User: The target is a DUF4258 domain-containing protein from the DPANN group.

Target sequence: MDIIYSDHAKKRMRQRGVTELEIEHILSHAMYIKKSFDGTKEAAGIVKHRAVRIKFIEIENYIKIITVM

Starting nanobody, numbered sequentially along its chain: QLQLQESGPGLVKPSETLSLTCTVSGGSSSSGFYILSWIRQPPGKGLEWIGSILYSGETYYNPSLENRVTISVDTSKNQFSLKLSSVTAADTAVYYCWRNEDSFDSPEPKTYRGQGTLVTVSS

Predicted starting complex, target first:
Amino acid sequence: MDIIYSDHAKKRMRQRGVTELEIEHILSHAMYIKKSFDGTKEAAGIVKHRAVRIKFIEIENYIKIITVM
Amino acid sequence: QLQLQESGPGLVKPSETLSLTCTVSGGSSSSGFYILSWIRQPPGKGLEWIGSILYSGETYYNPSLENRVTISVDTSKNQFSLKLSSVTAADTAVYYCWRNEDSFDSPEPKTYRGQGTLVTVSS
């Protein structure tokens, strides 16, 4: 499963100090995953003692990271 | 304050294409990140996501509908559109357009929702 980052997600990751490896960890070991009514999903985890939430969309061949909160 | 309004025919014949437009008006908004979505609620049922379009133009569709759905945007008119082909009675629903925005200074995204428009698929 390939992971693709939107330009917005990359900006938010830089602002929050969150790496791609940490995003991959959260996607694999999320505290929870919930589906939003706008068709996106949210995965949550703890990174460097901070709560991090990832908004993403699953597509047939990849996951698109929409934003990081 | 941004406002969204759905428009289009309220009655569509089976096998034809349902076509709706969402007009975004009023107020000022960040030109940064946003997602525009079409969602529907069949009578007596829950909400069903149809598809979304990002500010970048990239589209994402519900896998159960993806062969029949097209979402597009006309930024010059502040409008985005839904086309759903080959409709049946199962496509009768209230259709909503939603806009979600992400702000750097806010922990919560802003959500703007239209009032909804009923589309009936009937002979």
């Amino acid at each position: 499963m390939d992971i693709i980052y939107s330009d917005h997600a990359k900006k938010r990751m830089r602002q929050r100090g969150v790496t791609e490896l940490e995003i991959e960890h959260i996607l694999s070991h999320a505290m929870y995953i919930k589906k939003s009514f706008d068709g996106t999903k949210e995965a949550a985890g703890i990174v460097k003692h901070r709560a991090v939430r990832i908004k993403f969309i699953e597509i047939e061949n990849y996951i698109k990271i929409i934003t990081v909160m | 304050q941004l406002q969204l309004q759905e428009s289009g025919p309220g009655l569509v014949k089976p096998s034809e294409t349902l076509s709706l437009t969402c007009t975004v008006s009023g107020g000022s908004s960040s030109s940064g990140f946003y997602i525009l979505s079409w969602i529907r609620q069949p009578p007596g049922k829950g909400l069903e996501w149809i598809g979304s379009i990002l500010y970048s133009g990239e589209t994402y569709y519900n896998p159960s509908l993806e062969n029949r759905v097209t979402i597009s945007v006309d930024t010059s008119k502040n409008q985005f559109s839904l086309k759903l082909s080959s409709v049946t009675a199962a496509d009768t629903a209230v259709y909503y357009c939603w806009r979600n925005e992400d702000s750097f200074d806010s922990p919560e995204p802003k959500t703007y929702r239209g009032q909804g428009t009923l589309v009936t698929v009937s002979s």

Reply: All structures and effects on binding here are a model's predictions, not measurements.

User: In the first trial, does the binder's F33R, Y60R, F104Y variant weaken or strengthen its association with the target?

Reply: It is predicted to weaken it. Arginines replace aromatic residues in CDR1 and CDR2, and a CDR3 ring gains a hydroxyl. Neither design is placed reliably on the target, so contacts cannot explain the loss. The starting design remains the baseline, the best so far.

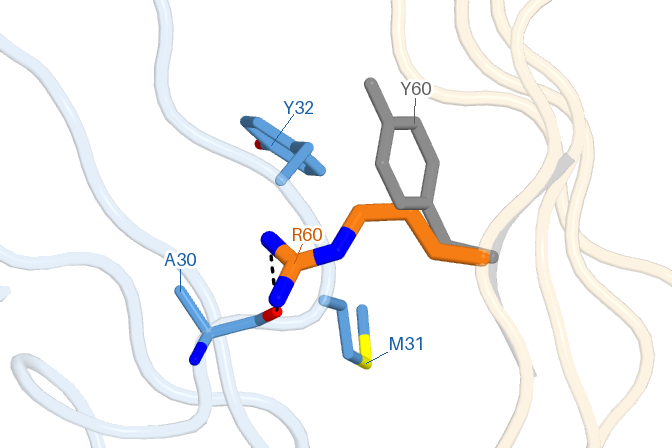
Y60R near target A30, M31 and Y32, with the old binder laid onto the new pose, the old side chain gray, the new one orange and target residues blue. In every panel, a dashed line is a polar contact in that particular model; the text goes by what most predictions agree on, which may be fewer bonds.

User: Assume F33T, L54Y and D102E are introduced. Is binding predicted to drop?

Reply: Yes, it is predicted to drop. CDR1 loses a ring, CDR2 gains one, and an acidic CDR3 side chain lengthens. The binding geometry is uncertain before and after, leaving the cause open.

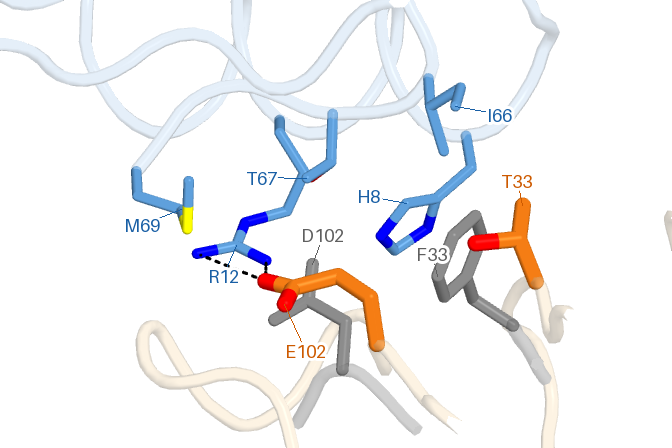
D102E and F33T with target H8, R12, I66, T67 and M69.

User: True or false: F33M with S37R and F104Y strengthens binding.

Reply: False; computed binding gets weaker. CDR1 takes a flexible methionine and a long, positive arginine, while CDR3 position 104 stays aromatic. There is again no dependable interface to interpret.

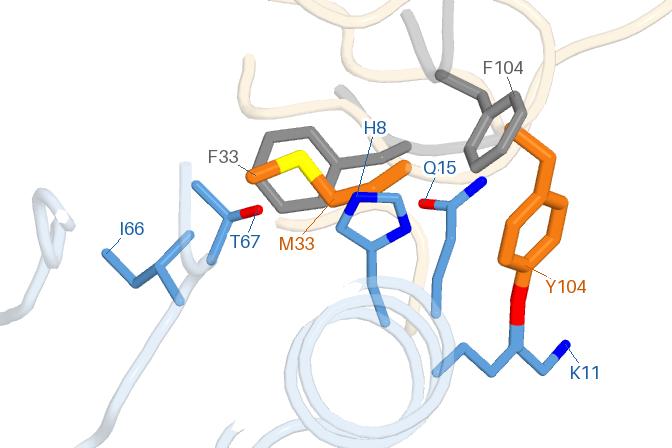
F33M and F104Y with target H8, K11, Q15, I66 and T67.

User: Can you tell me whether I35K with D102Q improves or worsens binding?

Reply: It worsens predicted binding. Adding lysine to CDR1 and removing an acid from CDR3 both make the binder more positive, but without a settled pose it is unclear whether charge is responsible.

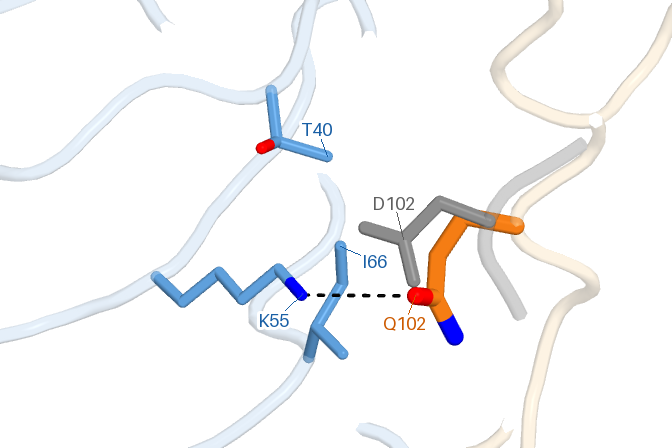
D102Q with target T40, K55 and I66, the old binder laid onto the new pose.

User: Are S37N, W98T and F104Q likely to make the binder stickier toward the target?

Reply: No, it is expected to be less sticky. A CDR1 serine grows into an amide, and two CDR3 aromatics become smaller and polar. The placement is too doubtful to say what they touch.

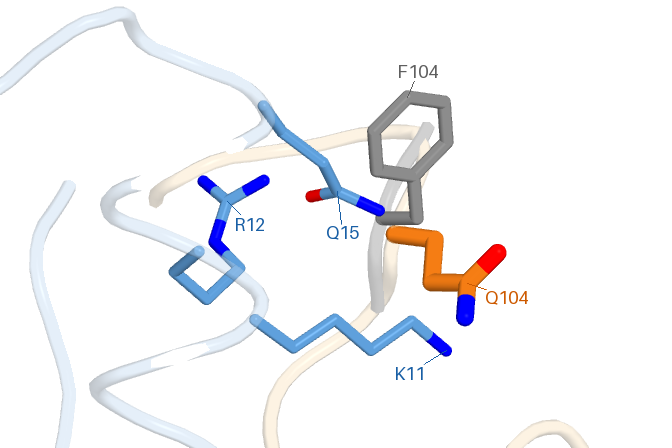
F104Q with target K11, R12 and Q15.

User: Does the E58S, W98A variant weaken or strengthen the association?

Reply: It weakens the modelled association. It removes a CDR2 charge and a large CDR3 ring, with no trustworthy contacts to account for the result. The baseline is still the starting design.

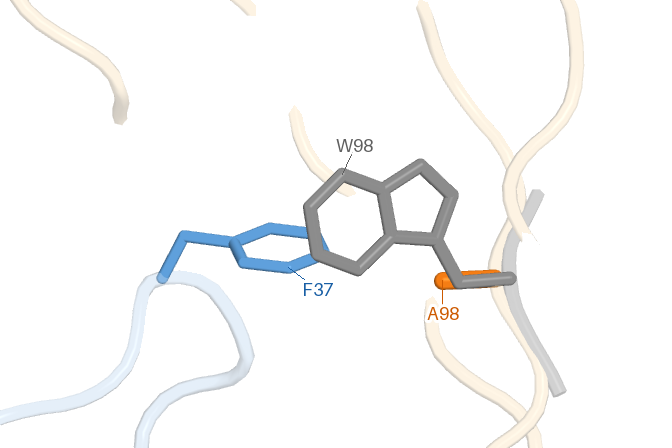
W98A with target F37.

User: Suppose N100E, F104D and S106D go into CDR3. Is binding predicted to drop?

Reply: No, it is predicted to rise sharply, and this becomes the baseline. The previously uncertain binder now takes a defined pose. Its D104 forms salt bridges with K11 and R12 on a target helix. Its E100 lies against target strand residue K55 and pairs with that charge, despite the like charge of target D38 nearby. Binder D106 makes no lasting contact. The acids plausibly complement this basic surface, though no single mutation can take the credit.

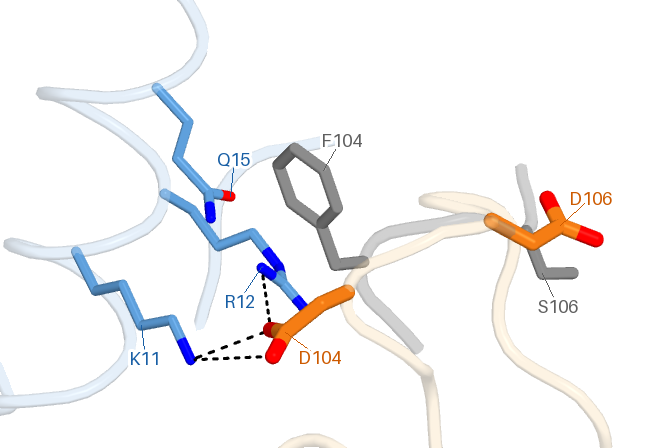
F104D and S106D with target K11, R12 and Q15.

User: True or false: adding S37R, P107A and E108S strengthens binding.

Reply: False; predicted binding gets much weaker. In CDR3, P107 gives up its contact with target R16 and E108 its salt bridge to target R53. Binder D104 also loses its bridge to target R12. In CDR1, R37 pairs with target loop residue D38, which serine only grazes, but sits near the positive target K55. That repulsion and the CDR3 losses may outweigh the new bridge.

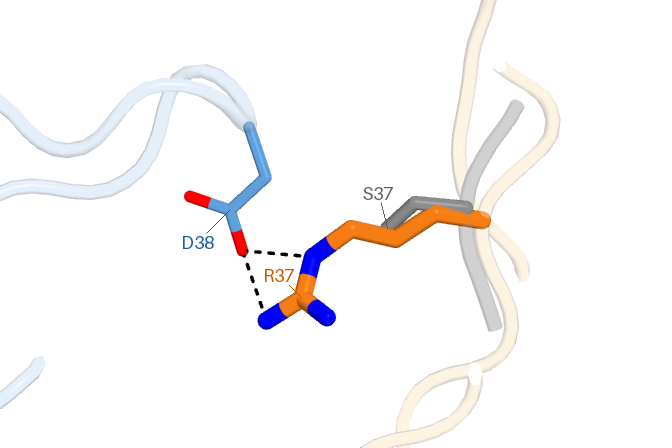
S37R with target D38.

User: Do Y55A and D104N improve or worsen binding?

Reply: They greatly worsen computed binding, and the pose becomes unreliable. In the baseline, CDR2's Y55 rests against target H8 and hydrogen-bonds to its backbone, while binder D104 pairs with target K11 and R12. Alanine lacks the ring and hydroxyl, and asparagine lacks the charge, so together they probably loosen the hold on this helix.

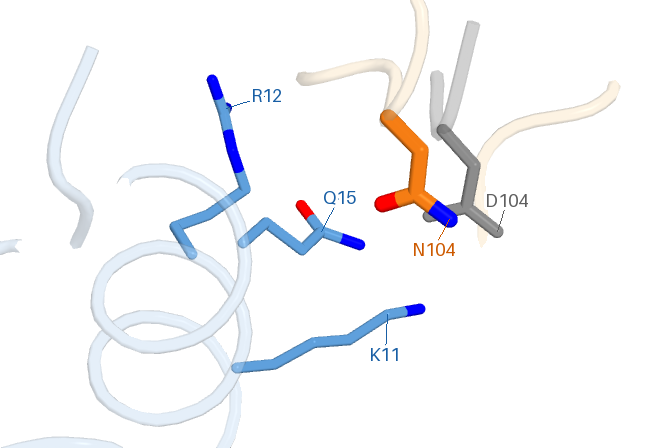
D104N with target K11, R12 and Q15.

User: Are D102S, S103Q and P109F likely to make the binder stickier?

Reply: No, it is predicted to be far less sticky, with no clear placement. In the baseline's CDR3, D102 hydrogen-bonds to target H8 and forms a salt bridge with target R12. The S103 backbone also bonds to that arginine, and P109 lies against target M69. Losing the acid is a plausible cause, but the two bulkier side chains could contribute.

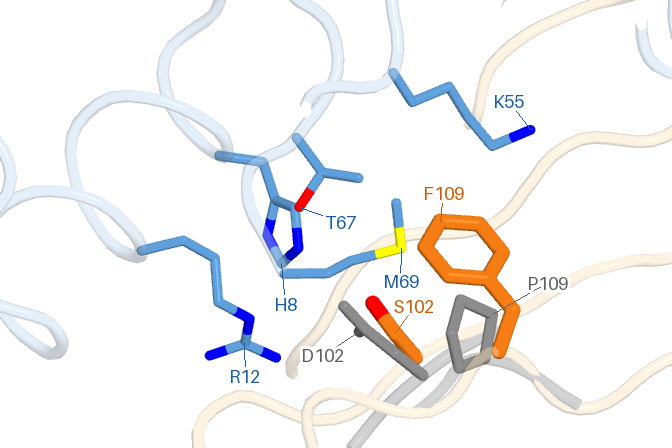
P109F and D102S with target H8, R12, K55, T67 and M69, the variant laid onto the earlier design's pose.

User: Does the I35W, P107I, E108W variant weaken or strengthen the association?

Reply: It strengthens the predicted association and becomes the baseline. In CDR1, I35 touches only target K55, whereas W35 spreads across target D38, T40, K55, I57 and I66 and hydrogen-bonds to the D38 backbone. A broad ring with a hydrogen-bond donor seems suited to these strands and the adjoining loop. Binder F33, S37 and W49 also settle against target T67, D38 and I57, respectively.

In CDR3, I107 trades contact with target R16 for a backbone hydrogen bond to target R53, and W108 leans on that arginine without the former salt bridge. Binder D104 loses its bridge to target R12.

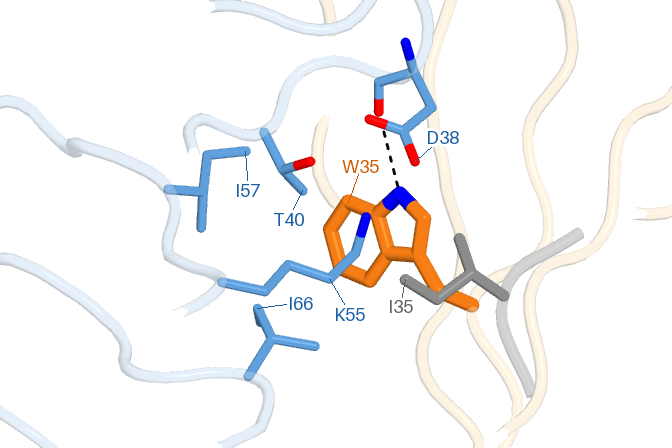
I35W with target D38, T40, K55, I57 and I66.

User: Assume I107P and W108E are introduced, reversing two of those mutations. Is binding predicted to drop?

Reply: No, it is predicted to rise, giving a new baseline. Binder P107 exchanges the backbone bond for packing against target R12 and R16. Binder E108 regains its salt bridge to target R53, as does D104 with target R12. These pairings apparently outweigh what binder D102 loses at target H8 and T67, and the lost bond from the binder's D106 backbone to target R12.

This design differs from the seventh trial's only by I35W, which isolates the tryptophan as a predicted gain.

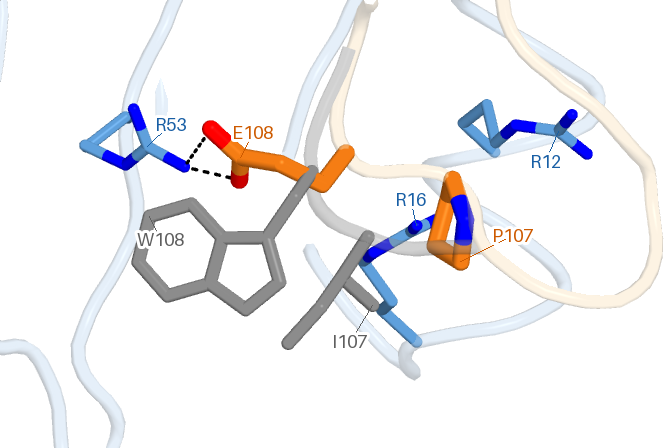
I107P and W108E with target R12, R16 and R53.

User: True or false: S37K with E108Y strengthens binding.

Reply: False; modelled binding gets much weaker. Binder K37 adds a salt bridge to target D38, which serine simply rests against, but Y108 loses the bridge to target R53 and finds no stable partner. Despite some new contacts elsewhere, binder W35 and W49 both leave target I57, and binder F33 leaves target T67. The long lysine may disturb this aromatic packing, though its effect cannot be separated from the lost acid.

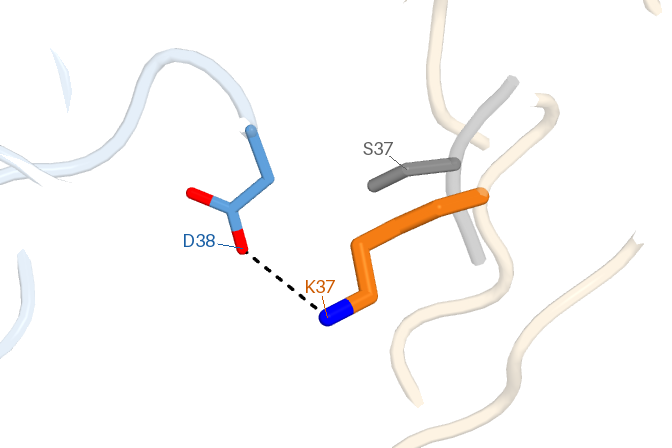
S37K with target D38.

User: Can you tell me whether F33L, W35Y and E58W improve or worsen binding?

Reply: They are predicted to worsen it greatly, leaving no dependable pose. In the baseline, F33 covers target H8, I66 and T67, W35 spans the strands and bonds to the target D38 backbone, and CDR2's E58 pairs with target K64. Smaller CDR1 side chains probably cover that surface less well, and tryptophan cannot replace a salt bridge.

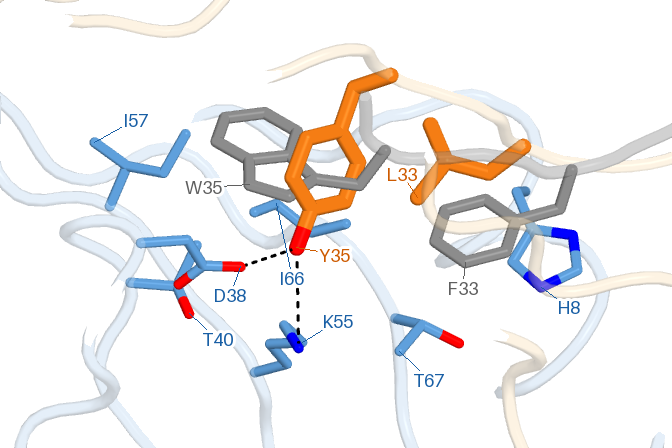
W35Y and F33L with target H8, D38, T40, K55, I57, I66 and T67.

User: Are P107E and P109F likely to make the binder stickier?

Reply: No, it is expected to be less sticky. Binder F109 keeps proline's contact with target M69 and also reaches target K55 and T67. However, binder E107 leaves target R12 and R16 for a backbone bond to target R53, and D104 loses its bridge to target R12. The same shift accompanies I107, suggesting that proline at 107 helps shape CDR3 against the helix.

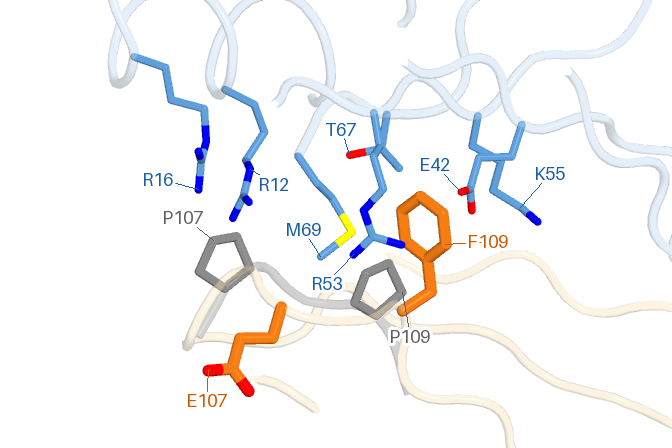
P109F and P107E with target R12, R16, E42, R53, K55, T67 and M69.

User: Does the W35L, E58S, E108D variant weaken or strengthen the association?

Reply: It weakens the computed association substantially. Of tryptophan's broad footprint, binder L35 keeps only target D38. S58 merely brushes target K64, without the salt bridge, while D108 still pairs with target R53. Binder F33 also loses its packing as neighbouring Y34 moves onto target H8, K55 and I66. The changes at binder positions 35 and 58 therefore look the likelier causes.

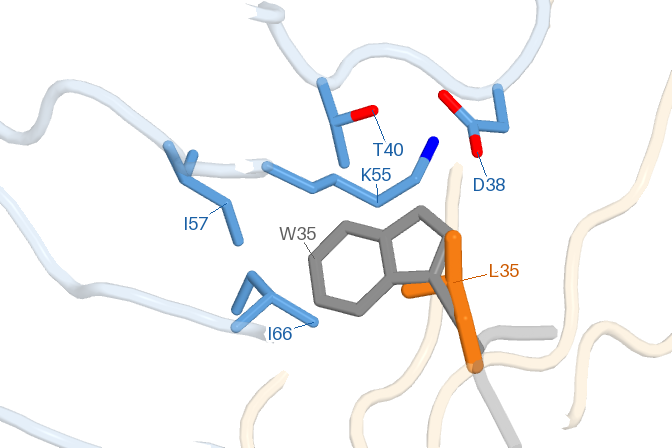
W35L with target D38, T40, K55, I57 and I66.

User: Assume F33Y, Y60W and P109N are introduced. Is binding predicted to drop?

Reply: Yes, it is predicted to drop steeply. Binder Y33 keeps target H8 and hydrogen-bonds to target K11, but leaves target I66 and T67. In CDR2, W60 keeps target I57 while swapping I59 for K64 and I66. Binder N109 only skims target K55 and M69, where proline sits against the methionine. Binder W35 also loses its backbone partner at target D38 and its packing with T40 and I57, so the larger aromatics may be displacing it.

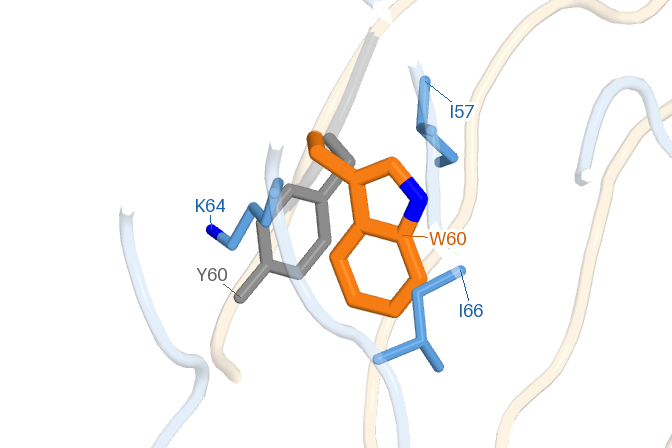
Y60W with target I57, K64 and I66, the old binder laid onto the new pose.

User: True or false: L54I with D102K and E108R strengthens binding.

Reply: False; predicted binding gets far weaker, and the pose turns uncertain. In the baseline, D102 and E108 pair with target R12 and R53, so reversing both charges probably turns attraction into repulsion. CDR2's L54 touches target I66, and its altered branching may matter too.

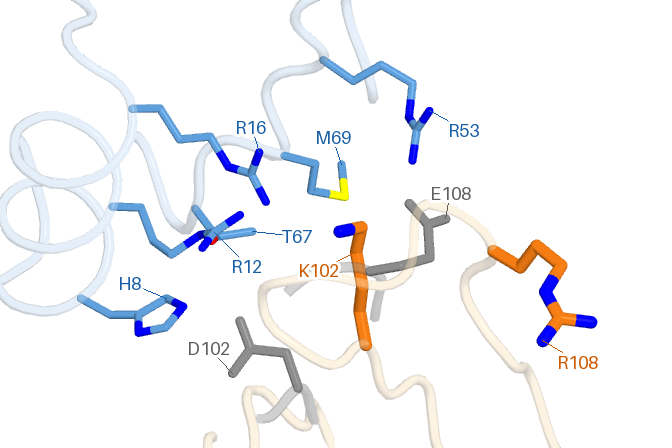
D102K and E108R with target H8, R12, R16, R53, T67 and M69.

User: Which design ranks best overall?

Reply: The twelfth trial's, carrying I35W, N100E, F104D and S106D. It is predicted to bind far better than the start, with a confidently modelled interface.

Its sequence: QLQLQESGPGLVKPSETLSLTCTVSGGSSSSGFYWLSWIRQPPGKGLEWIGSILYSGETYYNPSLENRVTISVDTSKNQFSLKLSSVTAADTAVYYCWREEDSDDDPEPKTYRGQGTLVTVSS

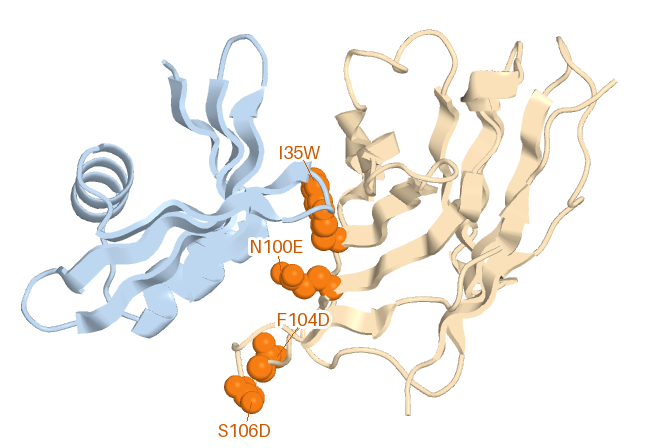
The whole final complex, with the target pale blue, the binder pale orange and side chains that differ from the start as orange spheres.

User: What does this target want from a binder?

Reply: The predictions favor an acidic CDR3 facing the target's basic residues: binder E100 at target K55, D102 and D104 at the helix bearing K11 and R12, and E108 at target R53. CDR2's E58 does the same at target K64. Placement appears to matter, since proline at binder position 107 fits against the helix arginines, whereas glutamate there forms no salt bridge.

They also favor broad aromatic packing, most clearly binder W35 across the target strands and D38 loop. Around it, binder F33 and Y55 meet target H8, W49 and Y60 meet target I57, and W98 meets target F37, with a small serine at binder position 37.

The predictions disfavor removing or reversing the interface acids, shrinking binder W35, replacing F33 or the CDR3 prolines, and putting a long positive side chain at position 37, even when it pairs with target D38. These warnings come from combined mutations, so each individual position is less certain than the overall pattern.